A glutamate on a helix of the target, a DUF1311 domain-containing protein from an Alphaproteobacteria bacterium, pairs with two binder arginines at once. It belongs to an acidic patch beside a cluster of isoleucines and two loops rich in glycine and threonine.

Target sequence: MKRPSRLFFAGLAAALVASPLASAQTAEDCGNLPGTSTTHDLDLCYDRVYQRADAELNTVYRQLTDRLADPSERELLQQAEEVWVQYRDKECAFETAGTREGTIHPIEVSICLTAKTQAHIEELQQQLNCPDGDPTCMHHKKEGGG

Starting design, a 69-residue minibinder: NSERAKRALKRLKIIHKFFEKALERLEKEGGDNEEEKKAAKEMIKEIDELIKDAEDELAELEAEEAAQQ

Structure prediction before any mutation:
Amino acid sequence: MKRPSRLFFAGLAAALVASPLASAQTAEDCGNLPGTSTTHDLDLCYDRVYQRADAELNTVYRQLTDRLADPSERELLQQAEEVWVQYRDKECAFETAGTREGTIHPIEVSICLTAKTQAHIEELQQQLNCPDGDPTCMHHKKEGGG
Amino acid sequence: NSERAKRALKRLKIIHKFFEKALERLEKEGGDNEEEKKAAKEMIKEIDELIKDAEDELAELEAEEAAQQ
Repeated sequence: MKRPSRLFFAGLAAALVASPLASAQTAEDCGNLPGTSTTHDLDLCYDRVYQRADAELNTVYRQLTDRLADPSERELLQQAEEVWVQYRDKECAFETAGTREGTIHPIEVSICLTAKTQAHIEELQQQLNCPDGDPTCMHHKKEGGG
Repeated sequence: NSERAKRALKRLKIIHKFFEKALERLEKEGGDNEEEKKAAKEMIKEIDELIKDAEDELAELEAEEAAQQ
């Protein structure tokens, strides 16, 4: 089972030493691994794609938290995201149970987790992009002093 | 329901395509890679069976849903 994500508040600027396999960043890159690649190599590739999607989620979550003017809305968002992360993990475990006895199972789990994480990122980005005064959106800080 | 079956089928096809491409590359390279070719062929066969079962189940679910509408 893949490790559940954790929400982070720290920004990190780091110089990374890229290797060819370490720079496989998308699901398309995983489809282009060398022909000698093993099931384990594919598992590592899709796990990395998931970890990047999870890191993007943490970034968008922090951006949205920073934009919300109302402390009670920030608390509601935090509580919802904690439960949503648990939901994602449990739902993917259920949805991939048919392969749980096979060597491709971790790969299928990573693909499931990535897809759900990307969809959730889109939901949070819609909140970031809401126009002022839209009653379906949380209250954002105003420019110049929110 | 059929939504989860559709998503599972899509994931199986993604994984299947990887091993088909891997086998194609191994066959073009030649050399001493018979163990890798055998492993890829076995994986493709296993995934083919999973896909066929999933396609059959999806068709049954869709037929049941259409009959209830």

All structures and outcomes here are computed predictions, and none has been confirmed by experiment.

That glutamate is target Glu95, which with Glu91 and Glu108 faces Arg4, Arg7 and Arg11 on the binder's first helix. Further along, binder Ile15 meets the isoleucines, while the second helix contributes Met43 and Ile47. Each variant changes the binder, starting from the best design so far, and is compared with that design.

## Variant 1: positions 4, 11 and 25

The changes are arginine 4 to tyrosine, arginine 11 to phenylalanine and arginine 25 to leucine. The first two arginines form salt bridges with the acidic patch, and the third hydrogen-bonds to the backbone of target Leu33. Predicted binding is greatly reduced. The binder adopts a different pose, with Tyr4 lacking a steady partner, Phe11 on target Ala115, and Leu25 against target Ser37, Thr38, Thr39 and Leu42. Lost charge pairing is a plausible cause, although no change is isolated.

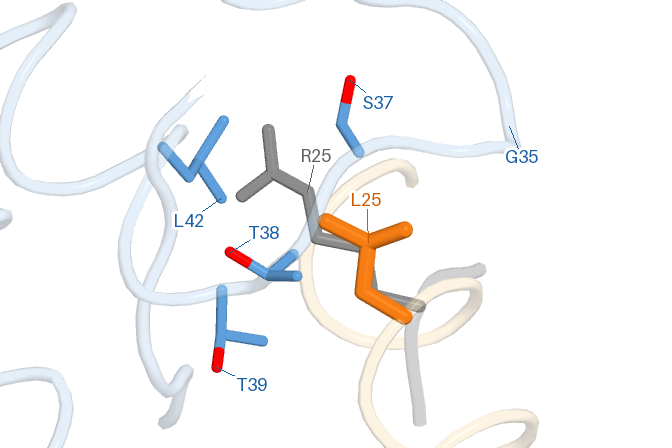
Arginine 25 to leucine near target Ser37, Thr39 and Leu42, with the old binder laid onto the new pose (old side chain gray, new orange, target residues blue). The close-ups each come from a single predicted structure, whose polar contacts are dashed; the text goes by what most predictions agree on, which may be fewer bonds.

## Variant 2: position 12

Changing leucine 12 to phenylalanine enlarges a first-helix residue that only grazes target Thr99 and Ile104. Predicted binding is essentially unchanged. The ring rests against both and against target Glu108, and binder Leu50 now reaches Thr99, but the extra contact brings no evident benefit.

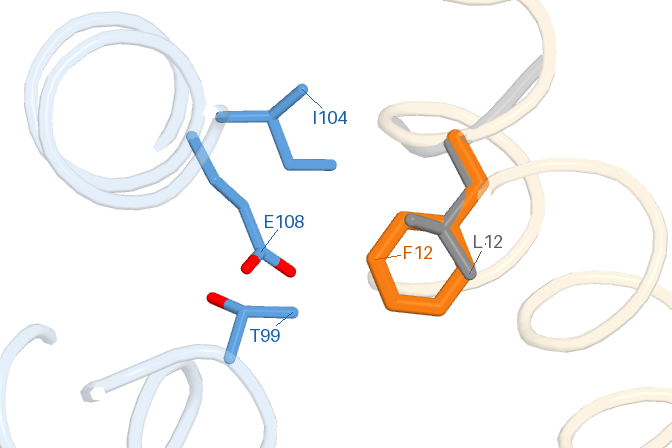
Leucine 12 to phenylalanine, with target Thr99, Ile104 and Glu108.

## Variant 3: position 18

Phenylalanine 18 to histidine replaces a first-helix ring lying against target Leu33 and Leu42. This leaves predicted binding about the same. His18 retains Leu42, which binder Phe19 now also touches, and binder Arg25 gains a hydrogen bond to the backbone of target Gly31, perhaps offsetting the lost Leu33 contact.

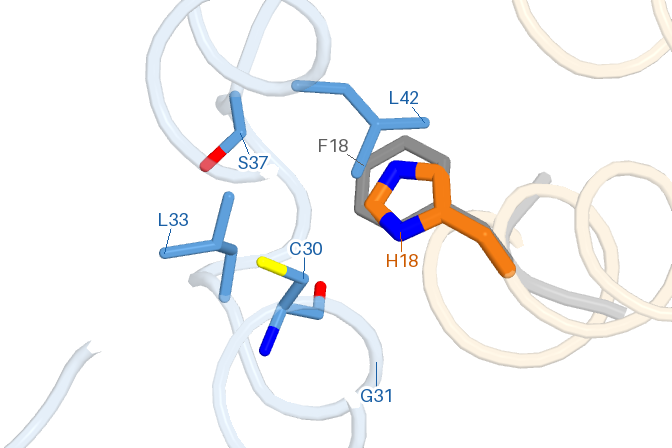
Phenylalanine 18 to histidine, with target Gly31, Leu33 and Leu42.

## Variant 4: positions 15, 18 and 19

This variant combines isoleucine 15 to valine, phenylalanine 18 to leucine and phenylalanine 19 to methionine. Ile15 sits among target Ile104, Ile107, Glu108 and Ile111, while the rings cover target Leu33, Leu42 and Thr39. Predicted binding falls sharply, and the binder cannot be placed reliably. All three replacements are hydrophobic, which suggests that size and shape also matter here.

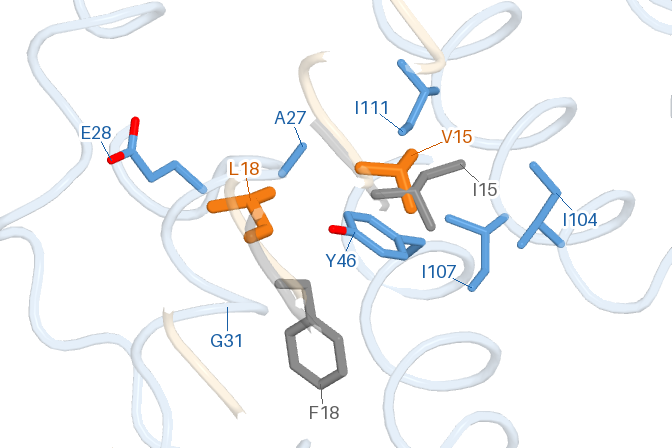
Phenylalanine 18 to leucine and isoleucine 15 to valine, with target Tyr46, Ile104, Ile107 and Ile111.

## Variant 5: position 8

Alanine 8 to arginine adds a charge where the first helix brushes target Glu108. There is no appreciable change in predicted binding. Arg8 only skims target Glu95 and Glu108, so being near the acidic patch apparently does not guarantee a salt bridge.

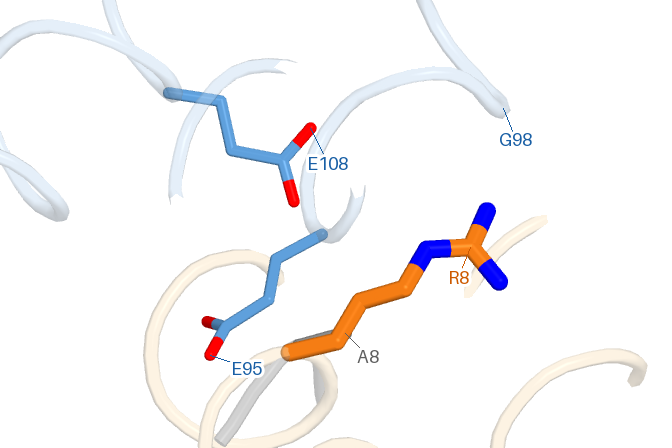
Alanine 8 to arginine, with target Glu95, Gly98 and Glu108.

## Variant 6: positions 4, 18 and 29

Arginine 4 to asparagine accompanies phenylalanine 18 to tyrosine and glutamate 29 to arginine. Arg4 pairs with target Glu91, Phe18 covers target Leu33 and Leu42, and Glu29 just reaches target Thr36. Predicted binding is much reduced, and no dependable pose emerges. Short, neutral asparagine cannot keep the salt bridge, which may account for part of the loss.

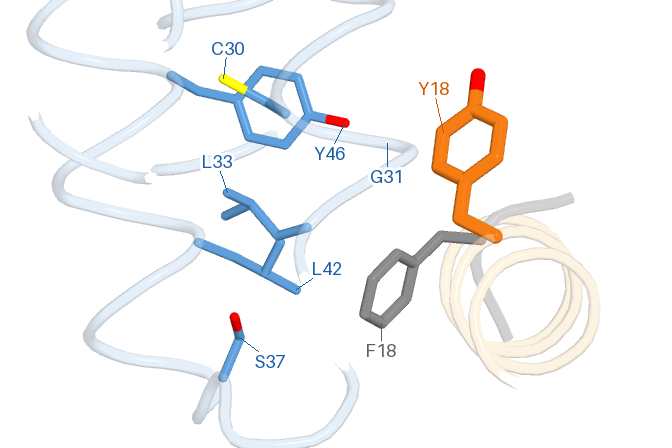
Phenylalanine 18 to tyrosine, with target Leu33, Leu42 and Tyr46.

## Variant 7: positions 4, 11 and 26

Here the changes are arginine 4 to glutamine, arginine 11 to glutamate and leucine 26 to isoleucine. Arg4 pairs with target Glu91, Arg11 with Glu95 and Glu108, and Leu26 leans on target Gly35. A large reduction in predicted binding follows, leaving the pose uncertain. Binder Glu11 would face the target's glutamates, so repulsion probably compounds the loss of salt bridges.

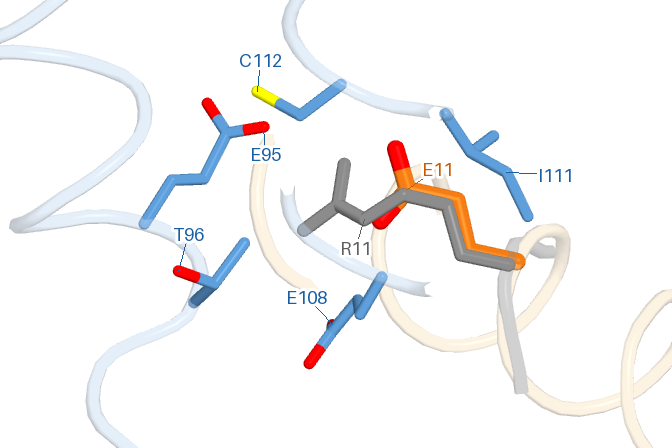
Arginine 11 to glutamate, laid onto the earlier pose, with target Glu95, Glu108 and Ile111.

## Variant 8: positions 4, 22 and 47

Arginine 4 to lysine is joined by alanine 22 to tyrosine and isoleucine 47 to valine. The original residues respectively pair with target Glu91, graze Gly35 and rest on Ile104. Predicted binding is strongly reduced, with no trustworthy pose to explain why. Lysine keeps the charge, so candidate causes include the lost guanidinium group, crowding by tyrosine and looser packing by valine.

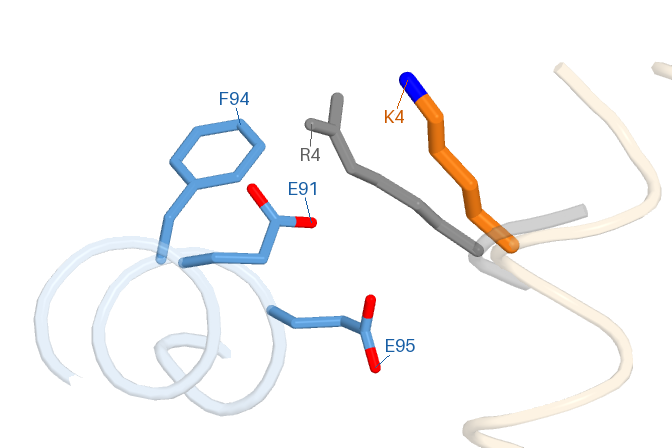
Arginine 4 to lysine, laid onto the earlier pose, with target Glu91, Phe94 and Glu95.

## Variant 9: positions 25, 43 and 55

The starting design, still the best design so far, receives arginine 25 to lysine, methionine 43 to glutamate and glutamate 55 to lysine. Arg25 contacts target Leu33 and Gly35, Met43 touches target Ile104, and Glu55 has no steady partner. Predicted binding is improved, and all three changes are carried forward.

Lys25 preserves the loop contacts, Glu43 hydrogen-bonds to target Thr103, and Lys55 stays free of the target. Binder Arg4 and Leu50 also gain packing against target Glu91 and Thr99, respectively. A carboxylate suits a threonine as a hydrogen-bond partner and may contribute, but no single change can be credited.

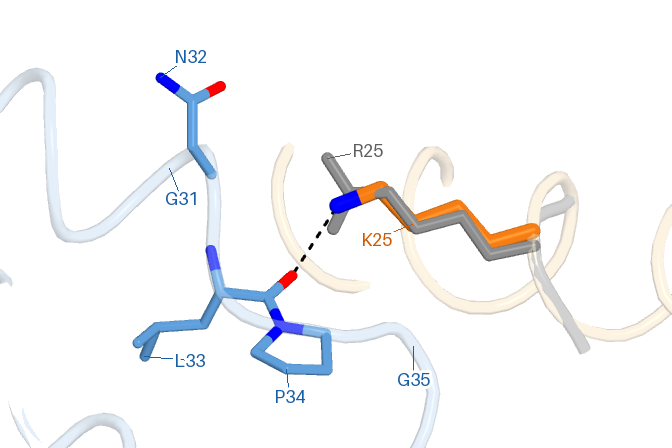
Arginine 25 to lysine, with target Gly31, Leu33 and Gly35.

## Variant 10: positions 4, 19 and 25

The next changes are arginine 4 to tyrosine, phenylalanine 19 to threonine and lysine 25 to asparagine. Arg4 pairs with target Glu91, Phe19 covers target Thr39 and Leu42, and Lys25 bonds to the backbone of target Leu33. Predicted binding drops steeply. Tyr4 keeps the packing but offers Glu91 only a hydrogen bond, Thr19 and Asn25 scarcely reach the target, and binder Ala22, Leu26 and Leu50 lose their packing. Lost charge and shorter side chains probably both contribute.

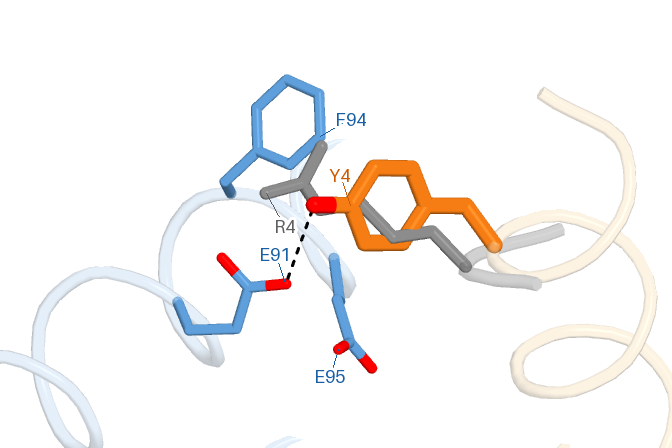
Arginine 4 to tyrosine, with target Glu91, Phe94 and Glu95.

## Variant 11: positions 7, 25 and 50

Arginine 7 to valine comes with lysine 25 to tyrosine and leucine 50 to glutamine. Arg7 now bridges target Glu91 and Glu95, Lys25 meets target Leu33 and Gly35, and Leu50 touches target Thr99. Predicted binding is greatly reduced, and the pose shifts. Tyr25 makes broad contact between target Leu33 and Leu42, but Val7 and Gln50 hold nothing steadily. The gains at one end apparently cannot replace the losses elsewhere.

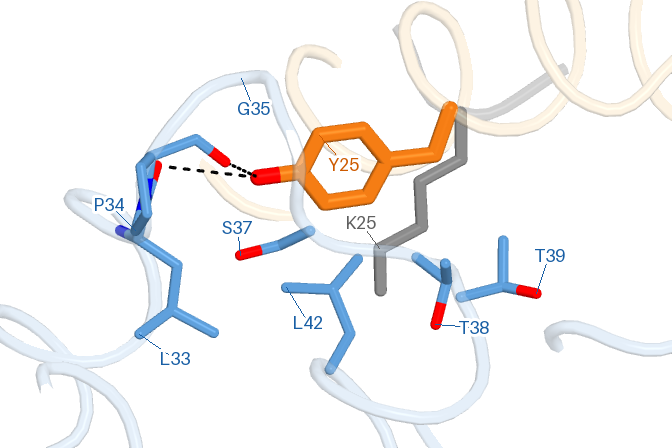
Lysine 25 to tyrosine near target Leu33, Pro34 and Leu42, with the old binder laid onto the new pose.

## Variant 12: position 18

Phenylalanine 18 to histidine returns in the newer background, where the ring still covers target Leu33 and Leu42. Predicted binding is again practically unchanged. His18 keeps only Leu42, binder Glu36 reaches target Thr36, and binder Arg4 loses its packing against Glu91. The ring's contact with Leu33 seems dispensable.

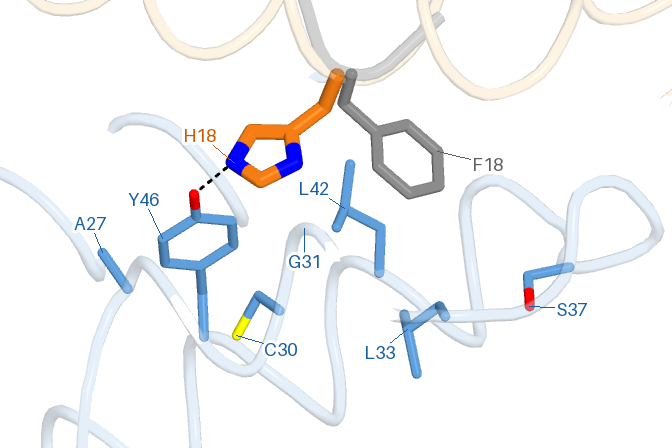
Phenylalanine 18 to histidine, with target Leu33, Leu42 and Tyr46.

## Variant 13: positions 20, 46 and 61

This variant carries glutamate 20 to valine, glutamate 46 to isoleucine and leucine 61 to alanine. Of the original residues, only Glu46 lightly touches the target, at Thr103. Predicted binding stays about level. None of the replacements makes lasting contact, consistent with positions outside the main interface.

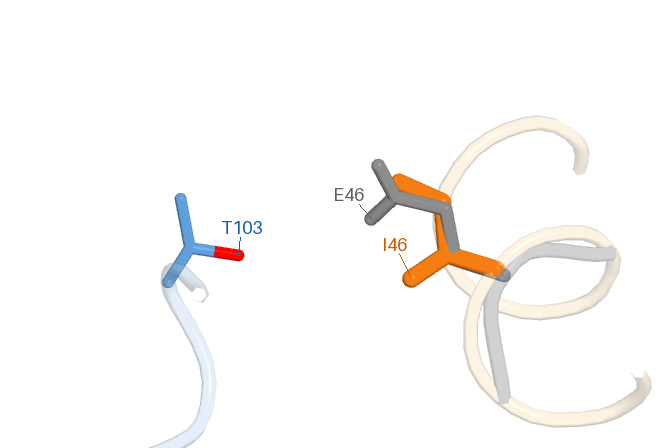
Glutamate 46 to isoleucine, with target Thr103.

## Variant 14: position 7

Arginine 7 to histidine alters a residue that bridges target Glu91 and Glu95 while lying near the like charge of target Lys116. Predicted binding is reduced. Shorter and mostly neutral, His7 merely brushes Glu95, suggesting that arginine's salt bridges outweigh any repulsion from Lys116.

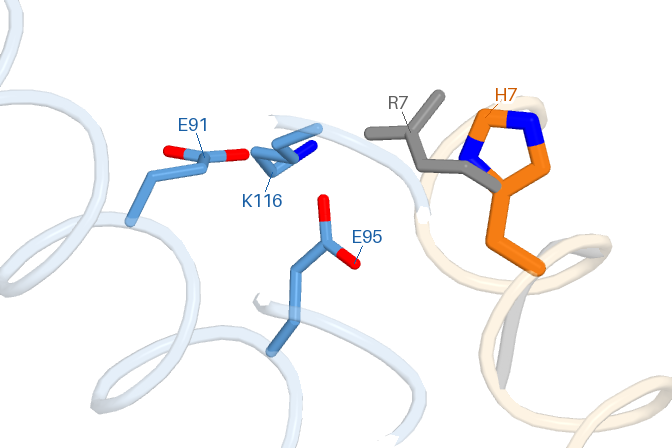
Arginine 7 to histidine, with target Glu91, Glu95 and Lys116.

## Variant 15: positions 15, 22 and 26

Isoleucine 15 to lysine is combined with alanine 22 to histidine and leucine 26 to arginine. Ile15 occupies the target's isoleucine cluster, and the other two lie against target Gly35. Predicted binding is severely reduced, and the binder has no reliable placement. Burying a charge among isoleucines is probably costly, and the larger residues may also crowd the loop.

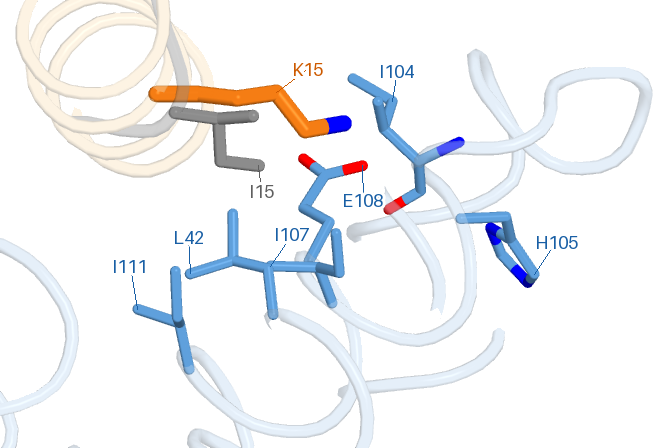
Isoleucine 15 to lysine, laid onto the earlier pose, with target Ile104, Ile107 and Ile111.

## Variant 16: position 4

The sole change is arginine 4 to leucine, at a residue that pairs with target Glu91 and lies across Phe94 and Glu95. The reduction in predicted binding is large. Leu4 touches only Glu95, implying that this position needs arginine's charge, reach or both. Losing Arg4 may therefore also have hurt the earlier variants that replace it.

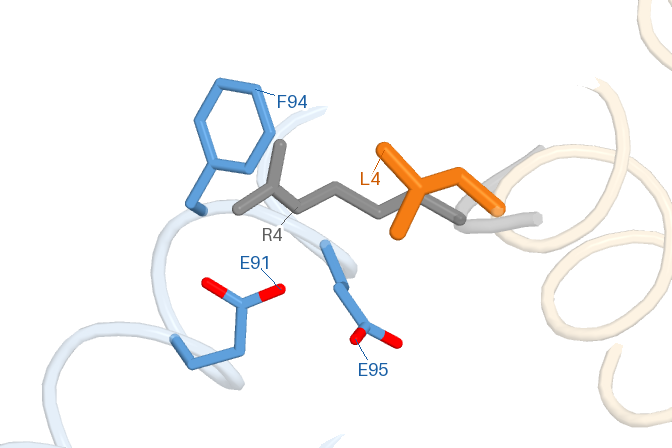
Arginine 4 to leucine, with target Glu91, Phe94 and Glu95.

## Variant 17: position 50

Leucine 50 to tyrosine changes a second-helix residue resting on target Thr99. Predicted binding is improved, making this the best design so far. Tyr50 spans target Thr99 and Ile104 and hydrogen-bonds to the backbone of Gly102, while binder Glu43 gains a hydrogen bond to target Thr39. A ring tipped with a hydroxyl appears to suit this mixture of nonpolar surface and exposed backbone.

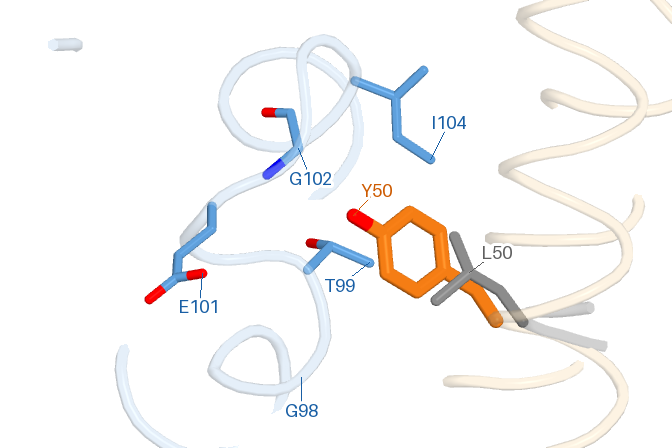
Leucine 50 to tyrosine, with target Thr99, Gly102 and Ile104.

## Variant 18: position 50

Tyrosine 50 to serine replaces the residue now contacting target Thr99, Gly102 and Ile104. This reduces predicted binding, so tyrosine stays. Ser50 hardly reaches Thr99, and binder Ala22 loses its packing against target Gly35. A hydroxyl alone seems insufficient without the ring that packs and positions it.

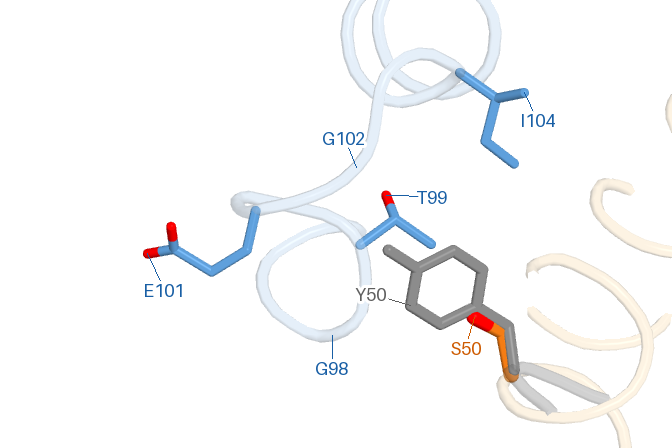
Tyrosine 50 to serine, with target Thr99, Gly102 and Ile104.

## Variant 19: positions 4, 15 and 50

Arginine 4 to phenylalanine, isoleucine 15 to valine and tyrosine 50 to methionine alter residues facing the target's acidic patch, isoleucine cluster and Thr99 loop, respectively. Predicted binding is greatly reduced, and no credible pose results. Losing Arg4 could suffice, judging from variant 16, though the other changes may add to the effect.

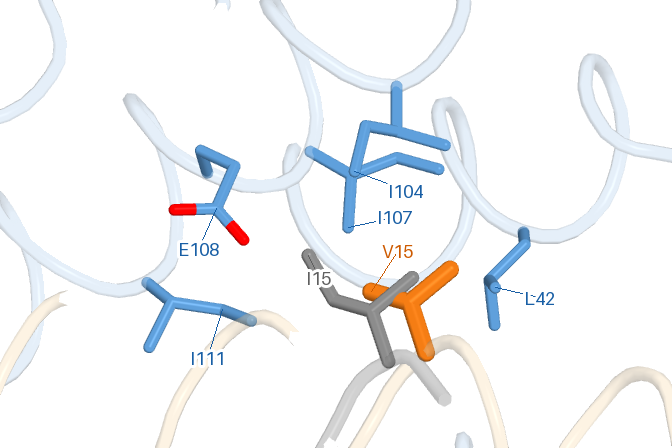
Isoleucine 15 to valine, with target Ile104, Ile107 and Ile111.

## What the predictions favor

The best design overall is variant 17, whose predicted binding is greatly improved over the start, with a confidently modelled interface. It carries arginine 25 to lysine, methionine 43 to glutamate, leucine 50 to tyrosine and glutamate 55 to lysine.

Final sequence: NSERAKRALKRLKIIHKFFEKALEKLEKEGGDNEEEKKAAKEEIKEIDEYIKDAKDELAELEAEEAAQQ

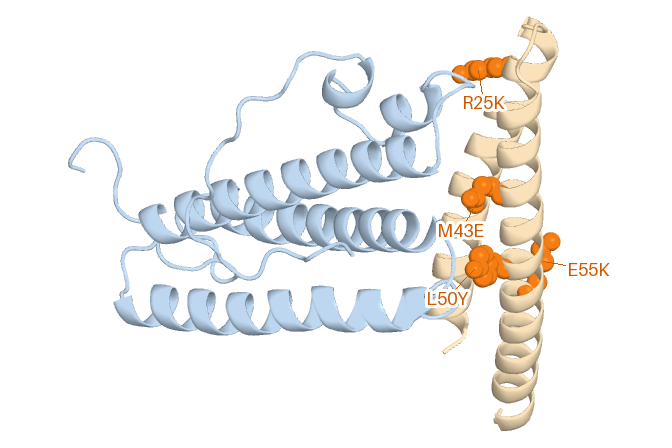
The final complex, with the target pale blue, the binder pale orange and side chains that differ from the start as orange spheres.

The predictions favor arginines at binder positions 4, 7 and 11, facing target Glu91, Glu95 and Glu108. Single changes support the first two, while Arg11 is tested only in combinations. Similarly indirect evidence favors isoleucine at 15 for the isoleucine cluster, a large hydrophobic residue at 19 for target Thr39 and Leu42, and lysine or arginine at 25 for the backbone of target Leu33. Position 18 accepts phenylalanine or histidine.

On the second helix, the predictions prefer tyrosine at 50 to leucine or serine, alongside a hydrogen-bond acceptor at 43 for target Thr39 and Thr103, whose separate contribution is untested. They argue against neutral or acidic replacements for the three arginines, and against combinations that shrink or charge the hydrophobic center. Extra charge at position 8 or bulk at position 12 offers no predicted advantage.